Burying an arginine is costly unless a partner offers it a counter-charge or hydrogen bonds, while exposed hydrophobic side chains need a close-fitting cover. A nanobody faces both problems on this target, a LysR substrate-binding domain-containing protein from Actinomadura, where arginines lie among nonpolar residues.

Target sequence: MAGGTPVWSEKNGSYVASRPSWKAPAEQIGTTRAVVRAAGPDGVALMPIAFMRIVPMLSADVHAVSPNHHYLSLVPAPPEFIEDRRLLNAAVRGPRSRKPGLEEFRRALGRVGVTVACTLPWDRRGIALLDAAGWTERKRIRMLVCSFPPKG

Starting nanobody: QVQLVESGGGLVQAGGSLRLSCAASGSIGSIEGMGWYRQAPGKERELVAAISSGGNIDYADSVKGRFTISRDNAKNTVYLQMNSLKPEDTAVYYCNFAIPLGDDDDGGFDFYWGKGTPVTVSS

Folding the sequences together gives this model.
């Protein structure tokens, strides 16, 4: 990153080298900020990737599910680490994505330690999967519908 | 360049109706979702209604039974029929299109917003 700290790109929803034409979408930032608040201290947020990529810019202690490793000693992650995150991402990507099976989804939520899981409002299959996993506490947070872990 | 153009807002008395339209101009690919959001002064923008490419619809509880969302895919246009309007529906209404950036595993969307159309419901 010589000469530039990675900056958030509004058009790509990702970190890019700095350039003057970048700008994060205000409503995506606002939505992500509200989900970070809902995740709680040391929370782990699952959202469509366009929102998860914003989390590191907004919080030091709330983490996105997305496996995002940038540096230098690239040790391959264990297969279950990658697979869990692929399953979780697919569950919330949108109504046309292939949804994971219930038991593998439930286990991934637990292994990753997800504290808030959000879908697009029209992703009925994603919402139904969260319901089936026992994540029935739900509220609308701006652009997303967010579900919370079952109590005890 | 995609531009969203809203129309149909205005001043109406409580109990009245308005029909909002939002059309995309320019060259756009497939549209995964279309929706209407609103923002009252001092409040955060909130979903009013959304419709997916597959016809799945979601409404905010506060508008269920009063508002109807529909889309015309041939015209890349989304509509919001607002009936039985109440003063608490007063807000700027924004349309939103969600366009996938790539295949399912790449994730992400471009979200395109209109400039907003004011709706004022007087008592």
């Amino acid at each position: 990153m010589a000469g530039g700290t990675p900056v958030w790109s509004e058009k790509n929803g990702s970190y890019v080298a700095s350039r003057p034409s970048w700008k994060a979408p205000a409503e995506q930032i606002g939505t992500t900020r509200a989900v970070v608040r809902a995740a709680g201290p040391d929370g782990v947020a699952l959202m469509p990737i366009a929102f998860m990529r914003i989390v590191p810019m907004l919080s030091a202690d709330v983490h996105a599910v997305s496996p995002n490793h940038h540096y230098l000693s690239l040790v391959p992650a264990p297969p279950e680490f990658i697979e869990d995150r692929r399953l979780l991402n697919a569950a919330v990507r949108g109504p046309r994505s292939r949804k994971p099976g219930l038991e593998e989804f439930r286990r991934a939520l637990g292994r990753v330690g997800v504290t808030v899981a959000c879908t697009l409002p029209w992703d009925r299959r994603g919402i139904a999967l969260l319901d089936a996993a026992g994540w029935t506490e739900r509220k609308r947070i701006r652009m997303l519908v967010c579900s919370f872990p079952p109590k005890g | 360049q995609v531009q969203l153009v809203e129309s149909g807002g205005g001043l109406v008395q409580a109990g009245g109706s308005l029909r909002l339209s939002c059309a995309a101009s320019g060259s756009i690919g497939s549209i995964e979702g279309m929706g209407w959001y609103r923002q009252a002064p001092g409040k955060e923008r909130e979903l009013v209604a959304a419709i997916s490419s597959g016809g799945n619809i979601d409404y905010a509880d506060s508008v269920k039974g009063r508002f109807t969302i529909s889309r015309d895919n041939a015209k890349n246009t989304v509509y919001l029929q607002m009936n039985s309007l109440k003063p608490e529906d007063t807000a700027v209404y924004y349309c939103n299109f969600a366009i996938p950036l790539g295949d399912d595993d790449d994730g992400g969307f471009d979200f395109y917003w209109g400039k907003g159309t004011p709706v004022t419901v007087s008592s």

All structures and effects here are computational predictions, not measurements. Numbering is sequential along each chain rather than by an antibody scheme. Substitutions are always in the nanobody, and target residues are marked as such. Each round is compared with the reference, the best design so far.

## Round 1

What happens to binding with G108N and F111P in CDR3?

Result: It likely falls sharply, and the reference stands. G108 only grazes target I49, but F111 packs against target Q28, F51 and M143. The variant has no reliable pose. Proline removes an aromatic ring and constrains the backbone, a plausible cause, though G108N may contribute.

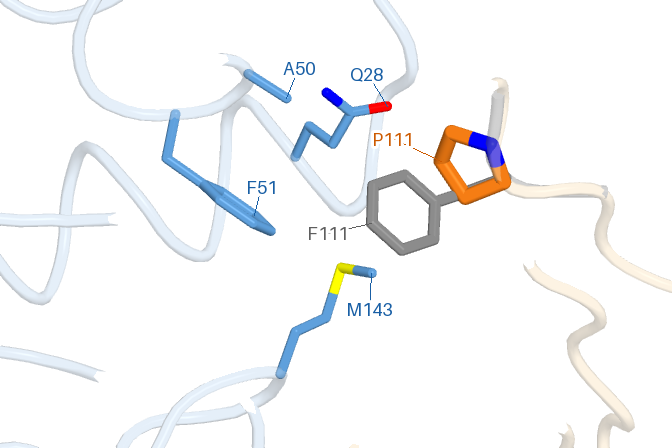
F111P laid onto the reference pose near target Q28, F51 and M143, with the old side chain gray, the new one orange and the target's residues blue. Only one of the repeated predictions is pictured each time, with dashes for its possible hydrogen bonds; the text goes by what most predictions agree on, which may be fewer bonds.

## Round 2

Up, down or flat: binding after D58E in CDR2 and A98Y in CDR3?

Result: Up, in the prediction, and both substitutions enter the reference. Y98 trades alanine's contact with target W122 for packing on target L120 and a hydrogen bond to the target R93 backbone. E58 packs on target W122, giving up aspartate's contact with target P121 and salt bridge to target R140. The pose shifts, adding contacts elsewhere but breaking the salt bridge from nanobody R45 to target E27. Tyrosine's reach may help, but neither change is tested alone.

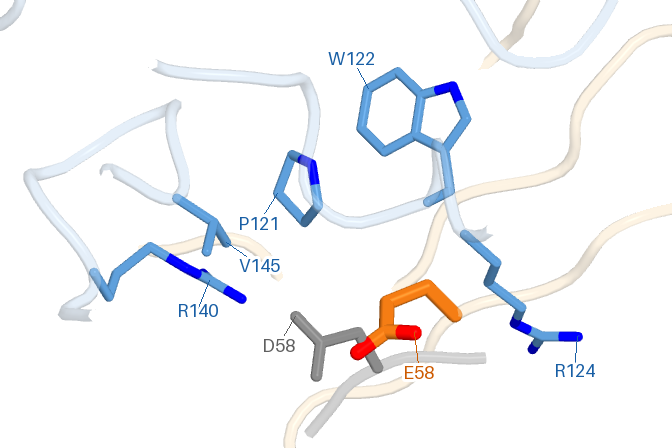
D58E beside target P121, W122, R124 and R140.

## Round 3

Is the variant with F109L and D110R in CDR3 worse at binding than the reference?

Result: Yes, it is predicted to be far worse and is dropped. In the reference, F109 packs on target R93, while D110 touches target A50, hydrogen-bonds to target Q28 and forms a salt bridge with target R53. No dependable pose emerges for the variant. Arginine probably turns that attraction into repulsion, and leucine also removes a flat ring.

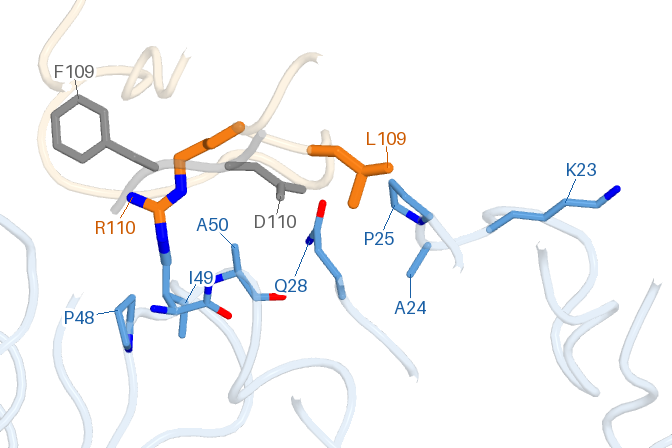
D110R and F109L, with target Q28, I49 and A50.

## Round 4

Do F109Y and Y112F in CDR3 raise binding?

Result: They don't; predicted binding is about flat, so the reference stays. Y109 packs on target R93 as phenylalanine does, and neither residue at 112 has a steady target contact. Nanobody L101 loses its packing on target R53, but the exchange of hydroxyl groups seems to matter little.

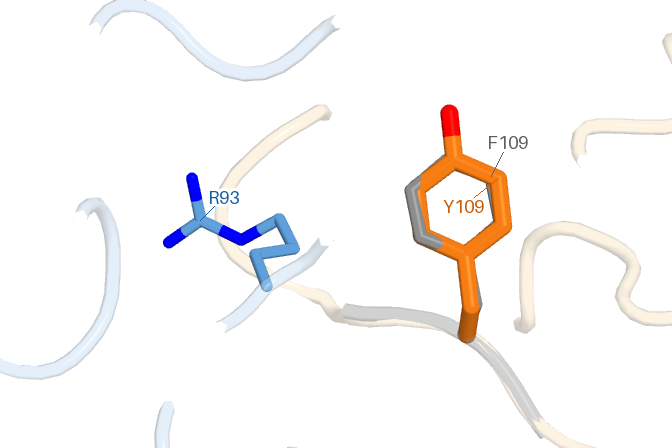
F109Y beside target R93.

## Round 5

True or false: E32N in CDR1 and D106P in CDR3 change binding very little.

Result: False; predicted binding deteriorates greatly, and neither is kept. E32 packs on target P95 and R96, and D106 forms a salt bridge with target R86. The variant cannot be placed with confidence. Removing negative charges beside arginines is a likely cost, and proline may also distort the loop.

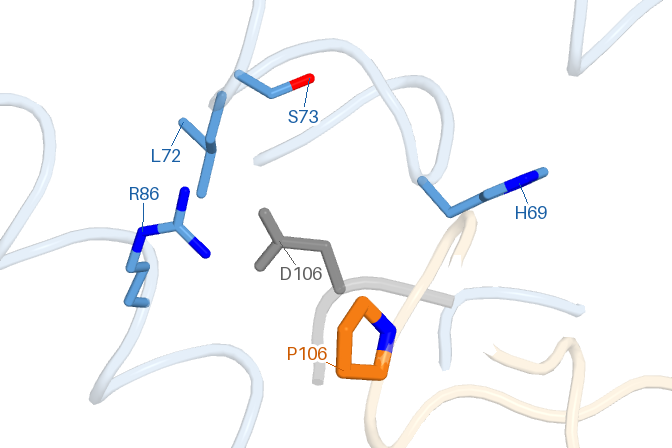
D106P laid onto the reference pose near target H69 and R86.

## Round 6

Is binding worse or better with E58W in CDR2 and D105W in CDR3?

Result: Much worse, by prediction, so the reference holds. E58 rests on target W122 and D105 brushes target R93, whereas the variant has no trustworthy pose. The tryptophans may be too bulky, and they remove acids from a basic site, but the blame cannot be divided.

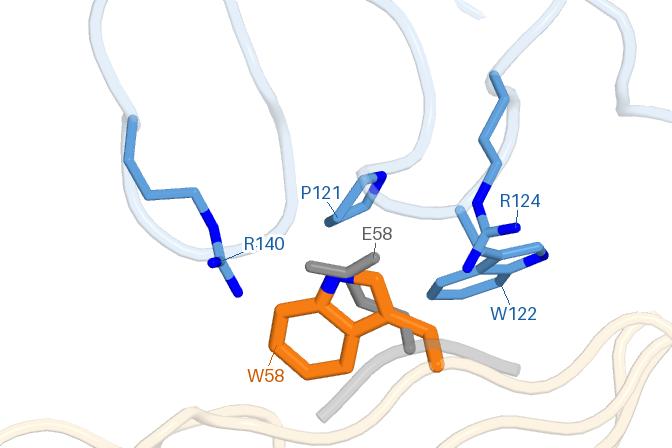
E58W among target P121, W122, R124 and R140.

## Round 7

What happens to binding with G108D and F109W in CDR3?

Result: It likely stays put, and so does the reference. Where glycine skims target I49 and R93, D108 packs on target I49 and N68 and hydrogen-bonds to the target H69 backbone. W109 extends the ring's contact from target R93 to R96, which also gains a salt bridge from nanobody E32. However, nanobody L101 leaves target R53 and nanobody D106 loses its bridge to target R86. Gains and losses appear to cancel.

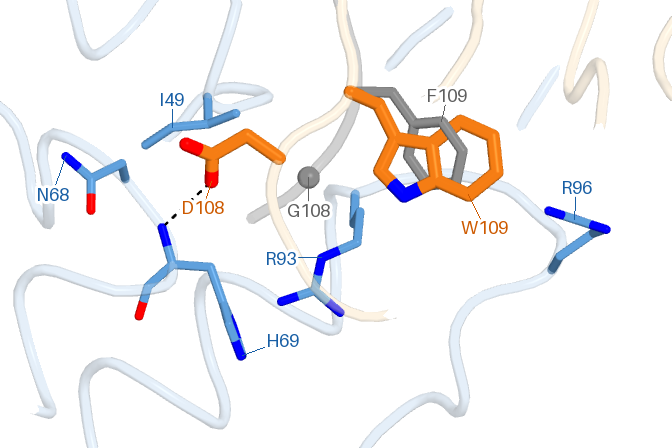
F109W and G108D with target I49, N68, H69, R93 and R96.

## Round 8

Up, down or flat: binding after E32Y in CDR1 and A50F in CDR2?

Result: Far down, as modelled, and the pair is discarded. E32 lies against target P95 and R96, and nanobody A50 against target W122. The variant's placement is uncertain. Phenylalanine may not fit where a methyl group already meets the tryptophan, and tyrosine removes a charge near target R96.

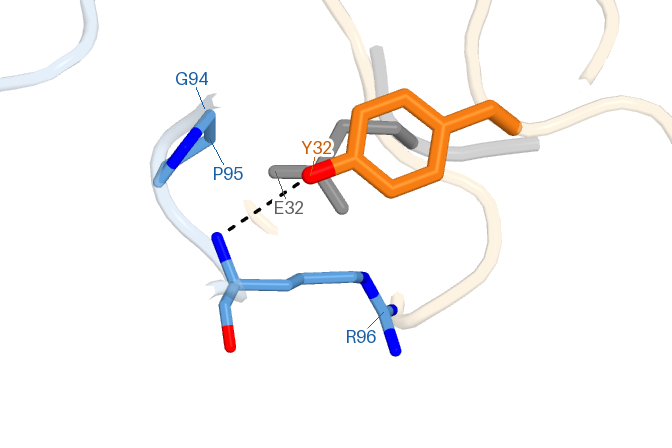
E32Y beside target G94, P95 and R96.

## Round 9

Is the variant with D105E and G107N in CDR3 worse at binding than the reference?

Result: No, it is predicted to be better and becomes the reference. D105 hardly reaches target R93, but E105 makes a backbone hydrogen bond to it. N107 packs on target H69, where glycine only brushes that residue and target I49. Nanobody D106 also gains a salt bridge to target R93. Together, the substitutions seem to seat the loop more snugly while preserving its charge.

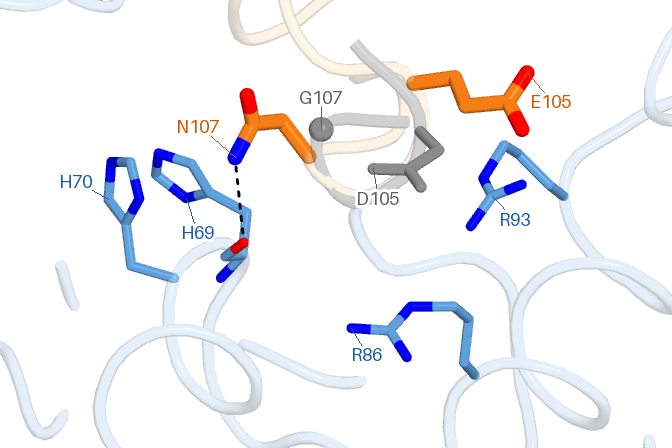
G107N and D105E near target H69, H70, R86 and R93.

## Round 10

Do G108I and F109Y in CDR3 raise binding?

Result: They don't; they lower predicted binding and are set aside. I108 packs on target I49, which glycine only grazes, and Y109 keeps the contact with target R93. The pose shifts, gaining contacts with target W122, R124 and R142, but nanobody L47, L101 and E105 lose their holds on target W122, R53 and R93, respectively. Since F109Y appears harmless in round 4, the branched isoleucine is the likelier culprit.

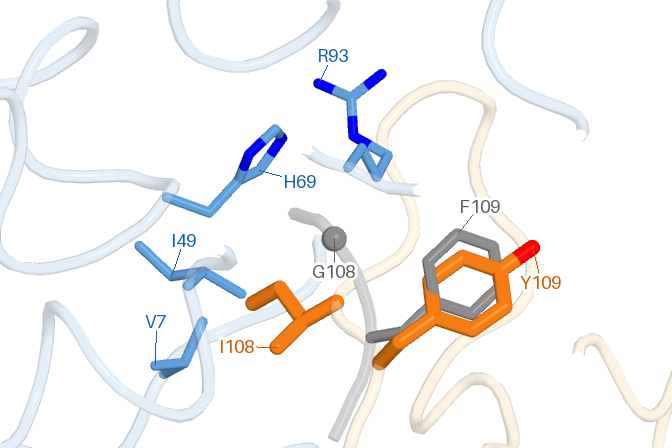
F109Y and G108I with target I49, H69 and R93.

## Round 11

True or false: Y98A, L101D, E105D and N107G, all in CDR3, change binding very little.

Result: False; computed binding weakens, and the reference is retained. A98 touches target W122 instead of R93 and L120. D101 loses leucine's packing on target R53, D105 loses the hydrogen bond to target R93, and G107 leaves target H69. The shifted pose gains framework salt bridges but loses the one from nanobody D106 to target R93. Undoing earlier substitutions may explain the drop, and D101 suggests that an acid does not automatically pair with a nearby arginine.

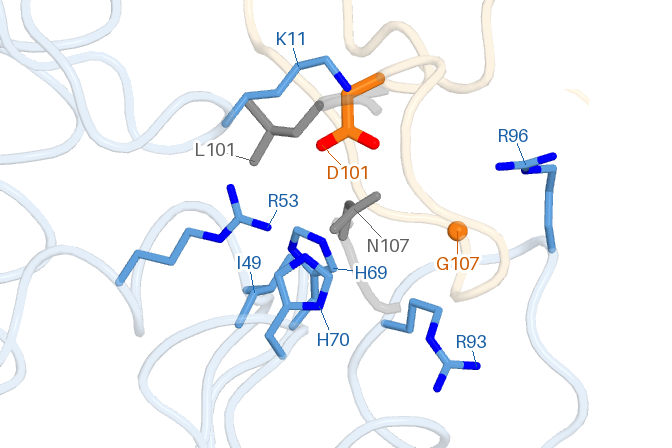
L101D and N107G near target R53, H69 and R93.

## Round 12

Is binding worse or better with S52N in CDR2 and F111L in CDR3?

Result: It is expected to be far worse, so neither is adopted. S52 just reaches target P95, while F111 nestles among target Q28, F51, L120, W122 and M143. No convincing pose is found. Leucine may fill this pocket less well than a ring, consistent with round 1, although asparagine could also crowd position 52.

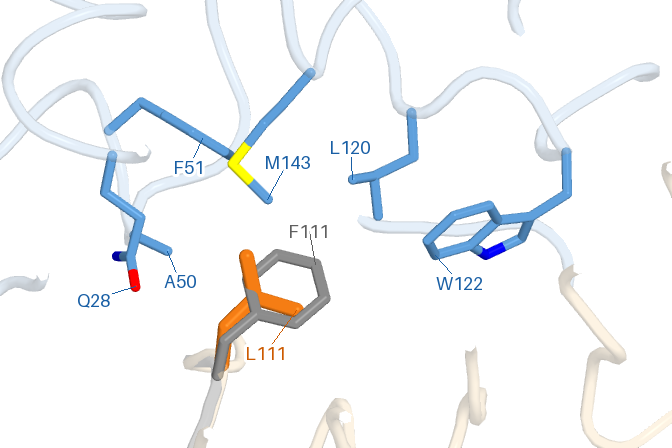
F111L among target Q28, F51, L120, W122 and M143.

## Round 13

What happens to binding with G33A in CDR1 and F109Y in CDR3?

Result: It likely goes up, and both are carried forward. G33 has no steady contact, whereas A33 packs on target W122. Y109 lies on target R93 as phenylalanine does. Nanobody E58 and W113 also gain packing on target P121 and E27, respectively. F109Y accompanies no gain in rounds 4 and 10, which points to the added methyl group without proving its role.

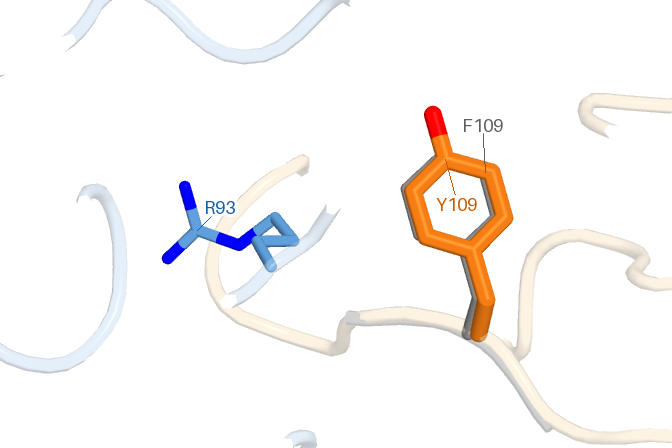
F109Y next to target R93.

## Round 14

Up, down or flat: binding after N56S, I57L and E58Y in CDR2, plus Y112Q in CDR3?

Result: Up, according to the prediction, giving a new reference. Y58 keeps glutamate's packing on target P121 and W122 and exchanges a salt bridge to target R124 for a hydrogen bond to target R140. S56 loses asparagine's hydrogen bond to the target W122 backbone, L57 preserves a backbone hydrogen bond to target R124, and position 112 still has no steady contact. Tyrosine's ring and hydroxyl plausibly suit this mixed patch, but the credit belongs to the group.

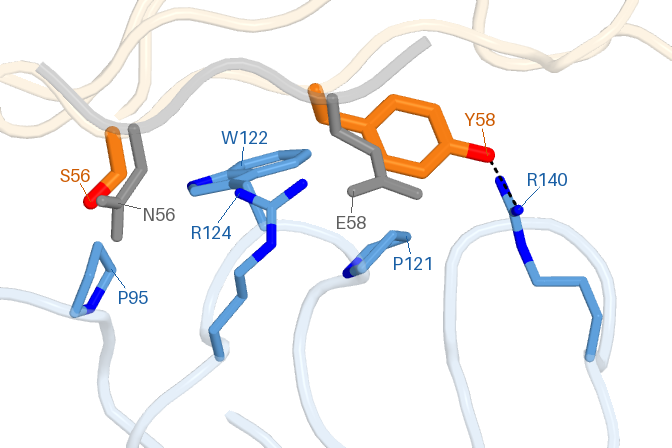
E58Y and N56S with target P95, P121, W122, R124 and R140.

## Round 15

Is the variant with Y58F in CDR2 and L101M, D106E and D110Y in CDR3 worse at binding than the reference?

Result: Yes, it is predicted to be far worse and is not kept. F58 retains its packing but cannot hydrogen-bond to target R140. M101 keeps target R53 but loses H69, and E106 still bridges to target R86 but no longer to R93. Y110 only skims target A50, forfeiting aspartate's bonds to target Q28 and R53. Nanobody N107 also loses its hydrogen bond to target H69. The accumulated polar losses probably explain the fall.

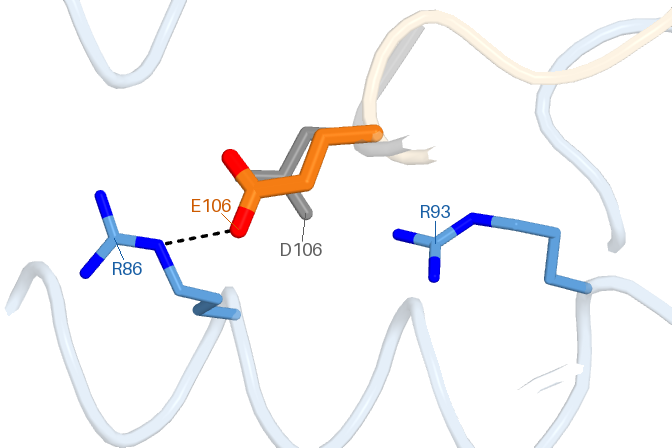
D106E beside target R86 and R93.

## The resulting design

The best design comes from round 14, with a confidently modelled interface and predicted binding far better than the start. It carries G33A, N56S, I57L, D58Y, A98Y, D105E, G107N, F109Y and Y112Q.

Final nanobody: QVQLVESGGGLVQAGGSLRLSCAASGSIGSIEAMGWYRQAPGKERELVAAISSGGSLYYADSVKGRFTISRDNAKNTVYLQMNSLKPEDTAVYYCNFYIPLGDDEDNGYDFQWGKGTPVTVSS

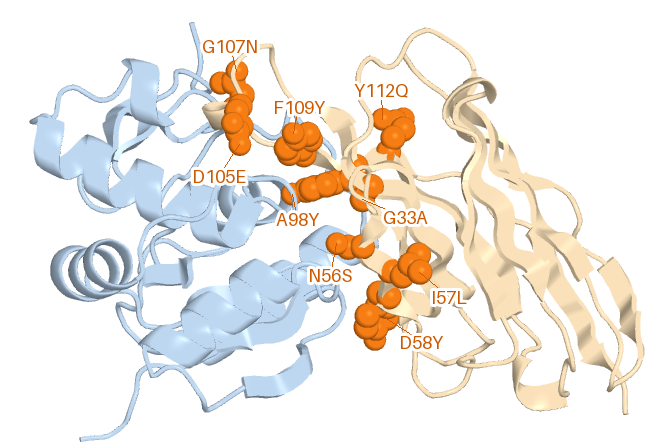
The final complex, with the target pale blue, the nanobody pale orange and side chains that differ from the start as orange spheres.

## What the target wants

Because substitutions come in groups, single-position preferences remain inferences. On the hydrophobic patch, the predictions favor nanobody F111 against target F51, L120, W122 and M143, with small alanines at 33 and 50 beside target W122. Tyrosines at 58 and 98 combine packing with hydrogen bonds to target R140 and the R93 backbone.

For the basic surface, they favor placed acids: nanobody D110 facing target R53, D106 between target R86 and R93, and E105 and E32 beside target R93 and R96, respectively. Nanobody L101 and N107 cover target H69, and an aromatic ring at 109 lies on target R93.

The predictions argue against removing those acids, replacing F111, or putting proline at 106, phenylalanine at 50, isoleucine at 108 or tryptophans at 58 and 105. An added contact seems most useful when the existing ones survive.